# Variants of a minibinder against a SnoaL-like protein

The target was a SnoaL-like domain-containing protein from Actinomycetota.

Target sequence: MATEPRDSLGPPSGTVDPAGSADRERCPMSSYRFAVQWLKAFRESAEKVCALYADEFLFEDLILDQSITDKAELHRVFAPYANADRDNGIGINLFRIDEYLGDARSGLIRWTWEPDGAAAFLGVPTGGRPFATSGQTFHVYDADGRIRRESTYWDAVAPLHTLGLPVSAHGGITAPVLAATH

Starting binder sequence: GLEVYTAYVRKKSDPNVVFFADLPESMLTEENVKELREFLEEDPDYEIIAEAYTEEEYEEAKAYVRSL

Co-folded model of the target and the binder:
Amino acid sequence: MATEPRDSLGPPSGTVDPAGSADRERCPMSSYRFAVQWLKAFRESAEKVCALYADEFLFEDLILDQSITDKAELHRVFAPYANADRDNGIGINLFRIDEYLGDARSGLIRWTWEPDGAAAFLGVPTGGRPFATSGQTFHVYDADGRIRRESTYWDAVAPLHTLGLPVSAHGGITAPVLAATH
Amino acid sequence: GLEVYTAYVRKKSDPNVVFFADLPESMLTEENVKELREFLEEDPDYEIIAEAYTEEEYEEAKAYVRSL
Repeated sequence: MATEPRDSLGPPSGTVDPAGSADRERCPMSSYRFAVQWLKAFRESAEKVCALYADEFLFEDLILDQSITDKAELHRVFAPYANADRDNGIGINLFRIDEYLGDARSGLIRWTWEPDGAAAFLGVPTGGRPFATSGQTFHVYDADGRIRRESTYWDAVAPLHTLGLPVSAHGGITAPVLAATH
Repeated sequence: GLEVYTAYVRKKSDPNVVFFADLPESMLTEENVKELREFLEEDPDYEIIAEAYTEEEYEEAKAYVRSL
């Protein structure tokens, strides 16, 4: 069944104008499919996801204070994402791609992470409570299409707040000082 | 038109291995849905077990997958 292009204004991927986008090509499916392959590989094994990175690479996760250029270290960092036991560790790792902008040279992936059954998060027991967060990952690809550079930012505050830690995201940069409980 | 598109994909040999393959709004066309399905079907170890075209269907399919 044929469907009309969406005429509603989704969040722009940068400067996308829905009226103008009717005449321009969207991101190539080949680069988007690589982002799908990348997230799938996390579920398969650390070996498979690490194979998507160039021999010389830089991986940064600035929230977890990670800066990695060594495949063995990357493997250790990625191994938990392939966990298949709902009752262990971070549970079943599930990512959703919310937005994508990219081509053969680079990609920006906006994602939501919502693990199933995670027992703990950043050392905080979940007590079975569901949580989710979102973030963005930026990739730069080499000539063979492998990841040469990766930078990720994501929201650690929302999961920790959901899990009962006394953190606040509701006041913005001027959020009220937490009084009397320090 | 389409509101979202998400395919729920499962490894045939290990039903605990599930991932979502999402086509974001900026790329949401009938042609791209067809191409994504074809890409997912290229891997014989995996099968599409549910598809969602609305956020409500997404939540229902997610709940279904988690119940398996």

All structures and outcomes here came from comparing computed models, and none was measured.

1. The first mutant was F20Y/M27T/E55N/K62R. In the starting binder, loop residue Phe20 rested on target Leu94, and Met27 lay against target Met29, Tyr32 and Tyr100. From the second helix, Glu55 and Lys62 formed salt bridges with target Arg96 and Glu114, respectively. Predicted affinity fell sharply, so the start remained the parent, the design on which the next mutant was built. Tyr20 hydrogen-bonded to the backbone of target Arg96 and Arg62 kept its salt bridge, but Thr27 and Asn55 made no lasting contact. Those losses probably outweighed the new bond.

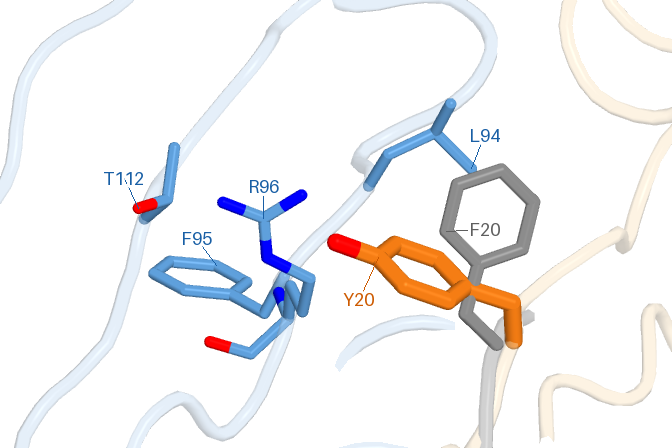
F20Y beside target Leu94, Phe95 and Arg96, with the old side chain gray, the new one orange and target residues blue. The close-ups each come from a single predicted structure, whose polar contacts are dashed; the text counts only contacts that most of the models share.

2. Next came F20L/E41L/Y58R. Binder Phe20 touched target Leu94, Tyr58 in the second helix leaned on target Arg96, and Glu41 in the first helix had no regular partner. After these mutations, the binder was predicted to bind more tightly, and it became the parent. Leu20 lay against target Phe95 and Arg96, Leu41 stayed off the interface, and Arg58 brought a like charge near target Arg96. Leucine may have fitted this target strand better, though the contacts did not clearly explain the gain.

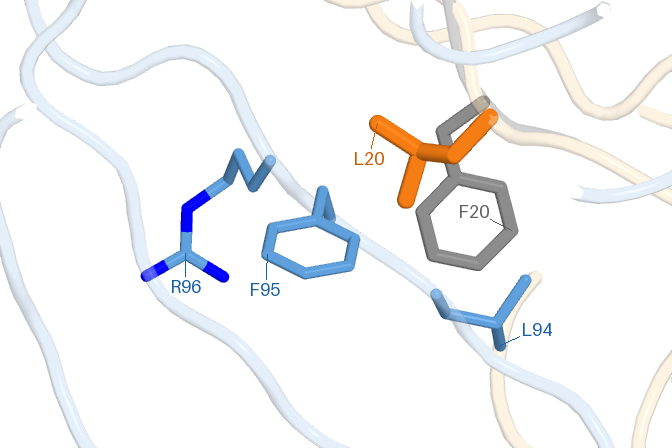
F20L with target Leu94, Phe95 and Arg96.

3. In D22V/E35K/R58S/L68Q, the replaced loop residue Asp22 had touched target Arg96 and hydrogen-bonded through its backbone to target Tyr32. Binder Glu35 had met target Met29, Arg58 had sat near Arg96, and Leu68 had been free of the target. As modeled, the set appeared to impair binding, and it was dropped. Val22 and Lys35 kept the old contacts, while Ser58 had none. Removing acidic groups near a surface bearing target Arg33 and Arg96 may have been the cost.

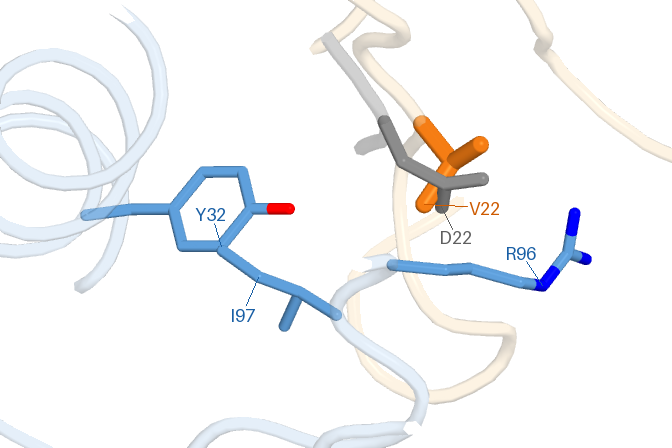
D22V with target Tyr32, Arg96 and Ile97.

4. K11D/N16D changed binder Lys11, on the first strand near target Lys48, and Asn16, in the loop against target Ala84. Carrying both mutations, the binder was expected to bind far worse than the parent. Asp11 formed a salt bridge with target Lys40 but approached target Glu44, and the Asp16 backbone bonded to target Arg43. Binder Tyr46 lost its hydrogen bond to Glu44, and Phe39 left target Val36. The added charges perhaps disturbed the fit along this target helix.

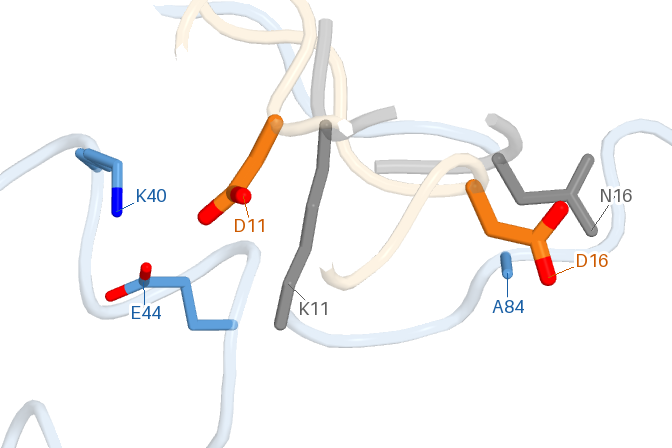
N16D and K11D with target Lys40, Glu44 and Ala84.

5. Y8N/P24K/E35A/R58E replaced a loop proline that sat against target Tyr32 and Glu99. Binder Tyr8 had grazed target Leu94, Glu35 had touched target Met29, and Arg58 had neighbored target Arg96. The modeled interface was much less stable, and the parent stayed. The mutant could not be placed reliably, so its contacts were unknown. Losing the proline may have loosened the loop, but any of the mutations could have contributed.

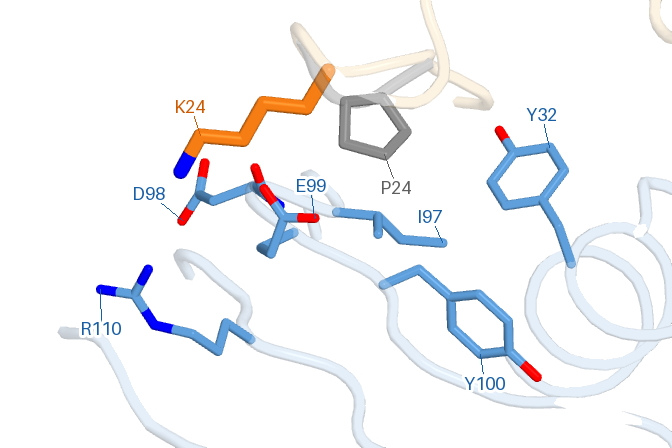
P24K laid onto the parent's pose, with target Tyr32, Asp98, Glu99 and Tyr100.

6. D22I/E35R/K62H altered binder Asp22, beside target Tyr32 and Arg96, along with Glu35, on target Met29, and Lys62, paired with target Glu114. The prediction was a large loss in affinity relative to the parent, with no dependable binding arrangement. As in the third mutant, position 22 had turned hydrophobic and position 35 positive, so either change might have been unfavorable. Histidine, usually neutral, would also be a poorer partner for Glu114.

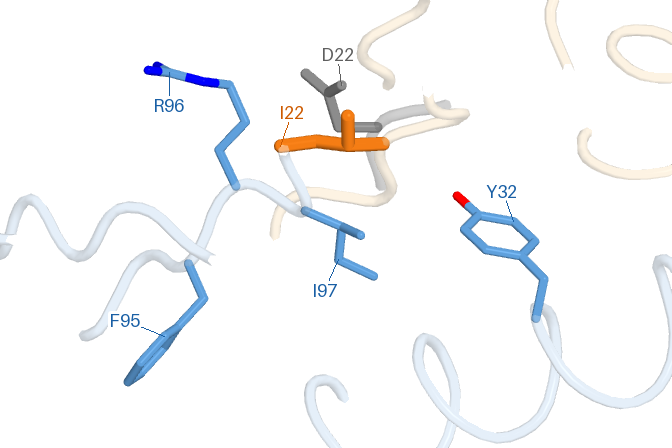
D22I laid onto the parent's pose, with target Tyr32, Arg96 and Ile97.

7. V17Q/F39D changed loop residue Val17, which touched target Arg43 and Glu44, and first-helix residue Phe39, which covered target Arg33 and Val36. Computed affinity went steeply down, and the parent was kept. Gln17 still reached Arg43, while Asp39 formed a salt bridge with Arg33 but gave up Val36. Binder Leu36 also came away from target Tyr32. An ion pair was probably poor compensation for an aromatic ring covering nonpolar surface.

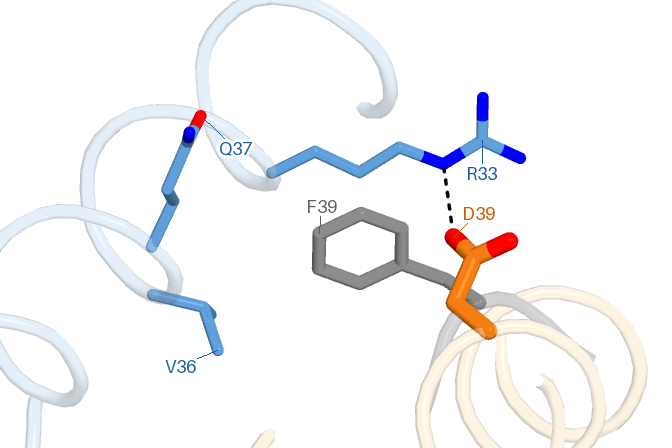
F39D with target Arg33, Val36 and Gln37.

8. V17D/D22N again replaced binder Val17, against target Arg43 and Glu44, this time with a change at Asp22, beside target Tyr32 and Arg96. After these mutations, the binder was predicted to hold more tightly, and it became the parent. Asp17 only brushed Arg43. Asn22 kept the earlier contacts, touched target Ile97 and hydrogen-bonded to its backbone, while binder Phe19, Leu23 and Leu36 gained packing. A closer fit to the target strand could explain the gain, although neither mutation was tested alone.

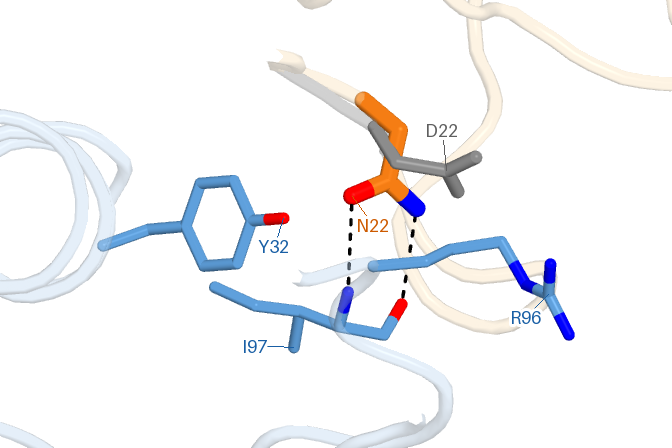
D22N with target Tyr32, Arg96 and Ile97.

9. F19I/L20R/A21E/L23V rewrote much of the binder's loop. Phe19 had lain on target Lys40 and Arg43, Leu20 on target Arg96, and Leu23 on target Met29 and Tyr32, while Ala21 had skimmed target Val36. In the model, this combination appeared to impair binding severely, and it was discarded. No trustworthy placement emerged. Shrinking the nonpolar side chains and putting an arginine near Arg96 plausibly spoiled the loop's fit.

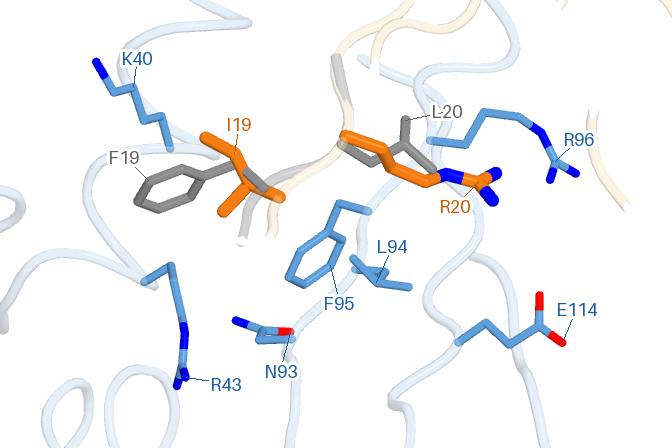
L20R and F19I laid onto the parent's pose, with target Lys40, Arg43, Leu94 and Arg96.

10. N22W/S26V/E42Q replaced binder Asn22, which engaged target Tyr32, Arg96 and Ile97. Binder Ser26 had scarcely reached target Tyr100, and Glu42 had lacked a consistent contact. With these mutations, the binder was expected to bind much worse than the parent, and its position on the target was unresolved. Tryptophan may have been too bulky here, and it could not readily copy asparagine's hydrogen bond to the strand.

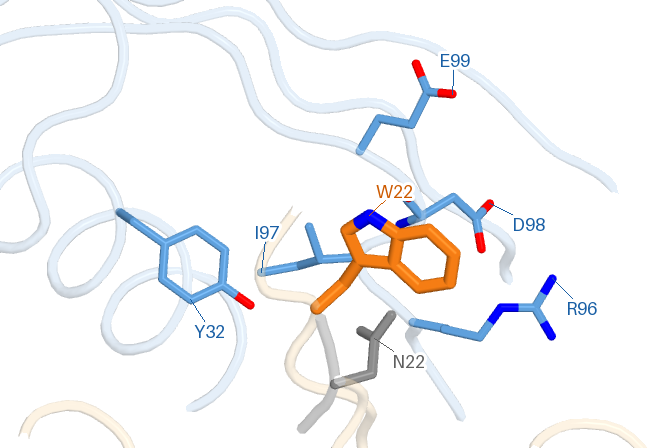
N22W with target Tyr32, Arg96, Ile97 and Glu99.

11. N16E/F39D/L40R removed the binder's Phe39 ring from target Arg33 and Val36. Binder Asn16 had lightly touched target Ala84 and Ile92, as Leu40 had Val36. The resulting interface was predicted to be far less stable, so the parent stood. Glu16 and Asp39 formed salt bridges with target Arg86 and Arg33, respectively, but binder positions 36, 39 and 40 all lost touch with Val36. Again, new charge pairs seemed unable to replace hydrophobic packing.

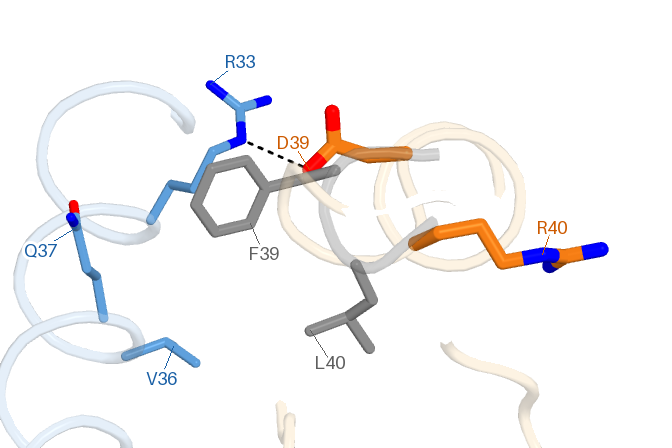
F39D and L40R with target Arg33, Val36 and Gln37.

12. N22I/Y46M/R58W changed binder Asn22, bonded to the target Ile97 backbone, and Arg58, near target Arg96. It also replaced Tyr46, a second-strand residue that rested on target Lys40 and hydrogen-bonded to target Glu44. The mutant showed a large loss in computed affinity against the parent and had no reliable pose. Neither isoleucine nor methionine could reproduce the old side-chain hydrogen bonds, which may have contributed.

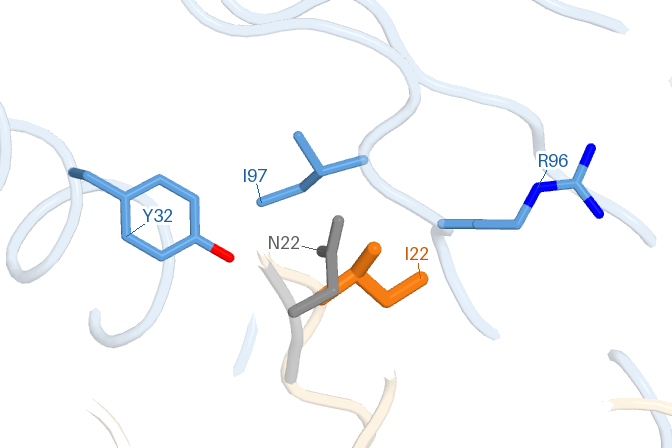
N22I with target Tyr32, Arg96 and Ile97.

13. L23N/F39D/D43P/R66L took binder Leu23 from target Met29 and Tyr32, and Phe39 from target Arg33 and Val36. Binder Asp43 had paired with target Lys40, and Arg66, in the second helix, with target Glu114 and Asp116. Predicted affinity dropped heavily, and the mutant was set aside. The binder shifted on the target: Asn23 hydrogen-bonded to Tyr32, Asp39 paired with Arg33, Pro43 lost contact and Leu66 touched Asp116. Lost hydrophobic packing was a likely cause, as in the other F39D mutants, though that mutation never appeared alone.

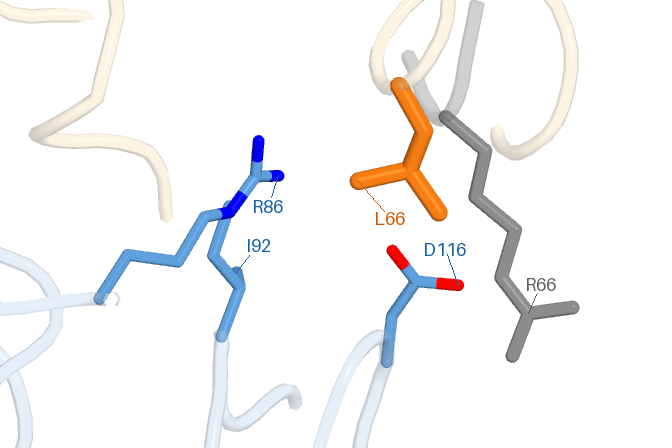
R66L with target Arg86, Ile92 and Asp116, the parent laid onto the mutant's pose.

14. In N16W/L23I/N32M/E42D, binder Asn16 had only grazed target Ala84 and Ile92, and Glu42 had no steady partner. Binder Leu23 and Asn32 had both touched target Met29, with Leu23 also on target Tyr32. After these mutations, the binder was predicted to bind more loosely, leaving the parent in place. Trp16 reached target Arg86, Met32 met both Met29 and Tyr32, and Asp42 stayed free. Ile23 lost Met29, however, and binder Tyr46 lost its hydrogen bond to target Glu44. Those losses may have mattered, but the mixed contacts gave no clear explanation.

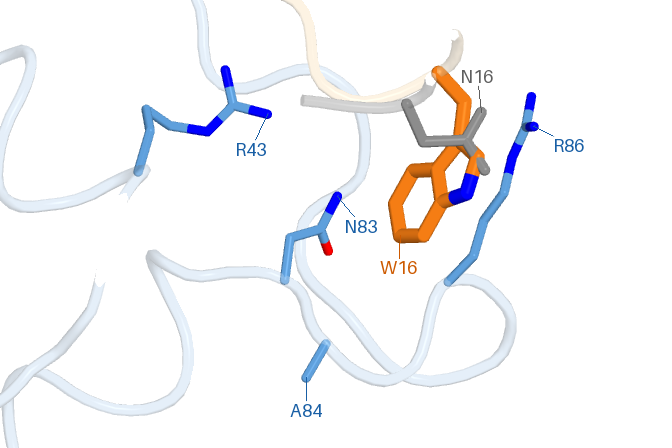
N16W with target Arg43, Ala84 and Arg86.

15. L23F/D43L/Y46E changed binder Leu23, on target Met29 and Tyr32, together with Asp43 and Tyr46. Both of those met target Lys40, and Tyr46 also bonded to target Glu44. As modeled, the set appeared to weaken binding greatly, and it was not kept. The pose was too uncertain to read. Leu43 could not form the old salt bridge, Glu46 might have repelled Glu44, and Phe23 might have crowded its site.

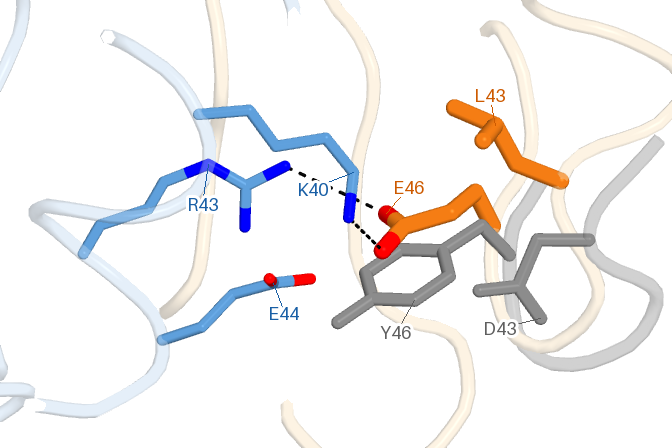
Y46E and D43L with target Lys40, Arg43 and Glu44.

16. T6D/V9P/N22D/R66L altered first-strand residues Thr6 and Val9, neither in regular contact with the target. Binder Asn22 had engaged target Tyr32, Arg96 and Ile97, and Arg66 had paired with target Glu114 and Asp116. Carrying these mutations, the binder was predicted to bind better than the parent, and it was kept. Asp6 formed a salt bridge with Arg96, Asp22 preserved asparagine's contacts, Leu66 lay against target Ile92 and Asp116, and Pro9 stayed off the interface. The new charge pair and nonpolar contact plausibly helped, but no mutation could be credited alone, and R66L had also appeared in a much poorer mutant.

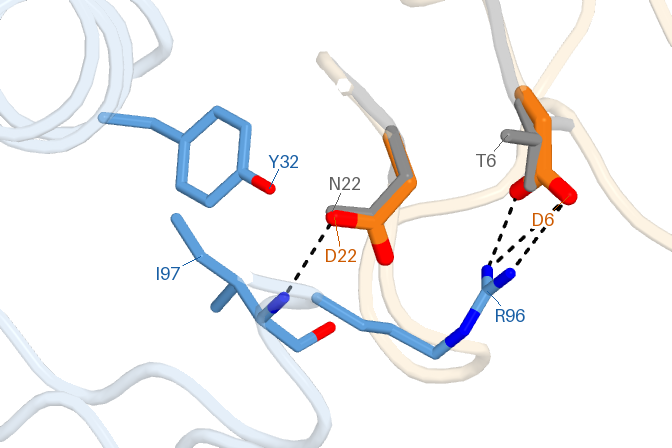
N22D and T6D with target Tyr32, Arg96 and Ile97.

This last mutant was the best overall, with a confidently modeled interface and far better predicted binding than the start. It carried T6D/V9P/V17D/F20L/E41L/Y58R/R66L, position 22 having returned to aspartate.

Final binder sequence: GLEVYDAYPRKKSDPNDVFLADLPESMLTEENVKELREFLLEDPDYEIIAEAYTEEEREEAKAYVLSL

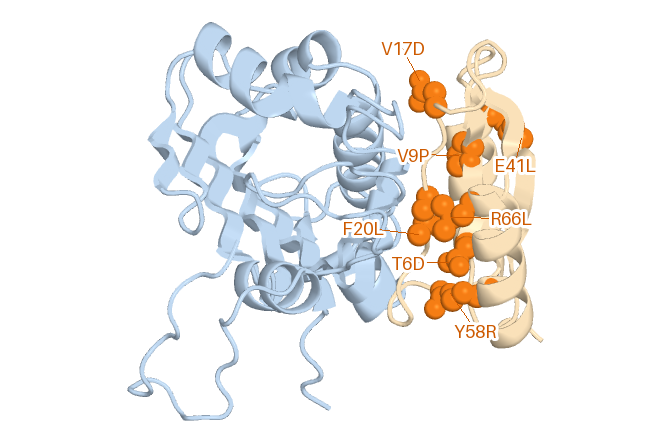
The whole final complex, with the target pale blue, the binder pale orange and side chains that differ from the start as orange spheres.

The predictions favored a binder loop that fitted closely against the target's helix and strand. Binder Phe19 lay on target Lys40 and Arg43, Leu20 on target Arg96, and the nonpolar Leu23, Pro24 and Met27 around target Tyr32. Position 22 did best with aspartate or asparagine, small polar residues that could bond to the target Ile97 backbone. Beyond the loop, the favored design covered target Val36 with Leu36 and Phe39, reached target Ile92 with Leu66, and set Tyr46 against target Lys40 and Glu44. Binder Asp6, Glu35, Asp43 and Lys62 supplied opposite charges for target Arg96, Arg33, Lys40 and Glu114, respectively.

Since mutations always came in groups, these preferences remained inferences. The predictions argued against hydrophobic or bulky residues at binder position 22, against replacing Leu23, Pro24, Met27 or Tyr46, and against trading the Phe39 ring for a salt bridge.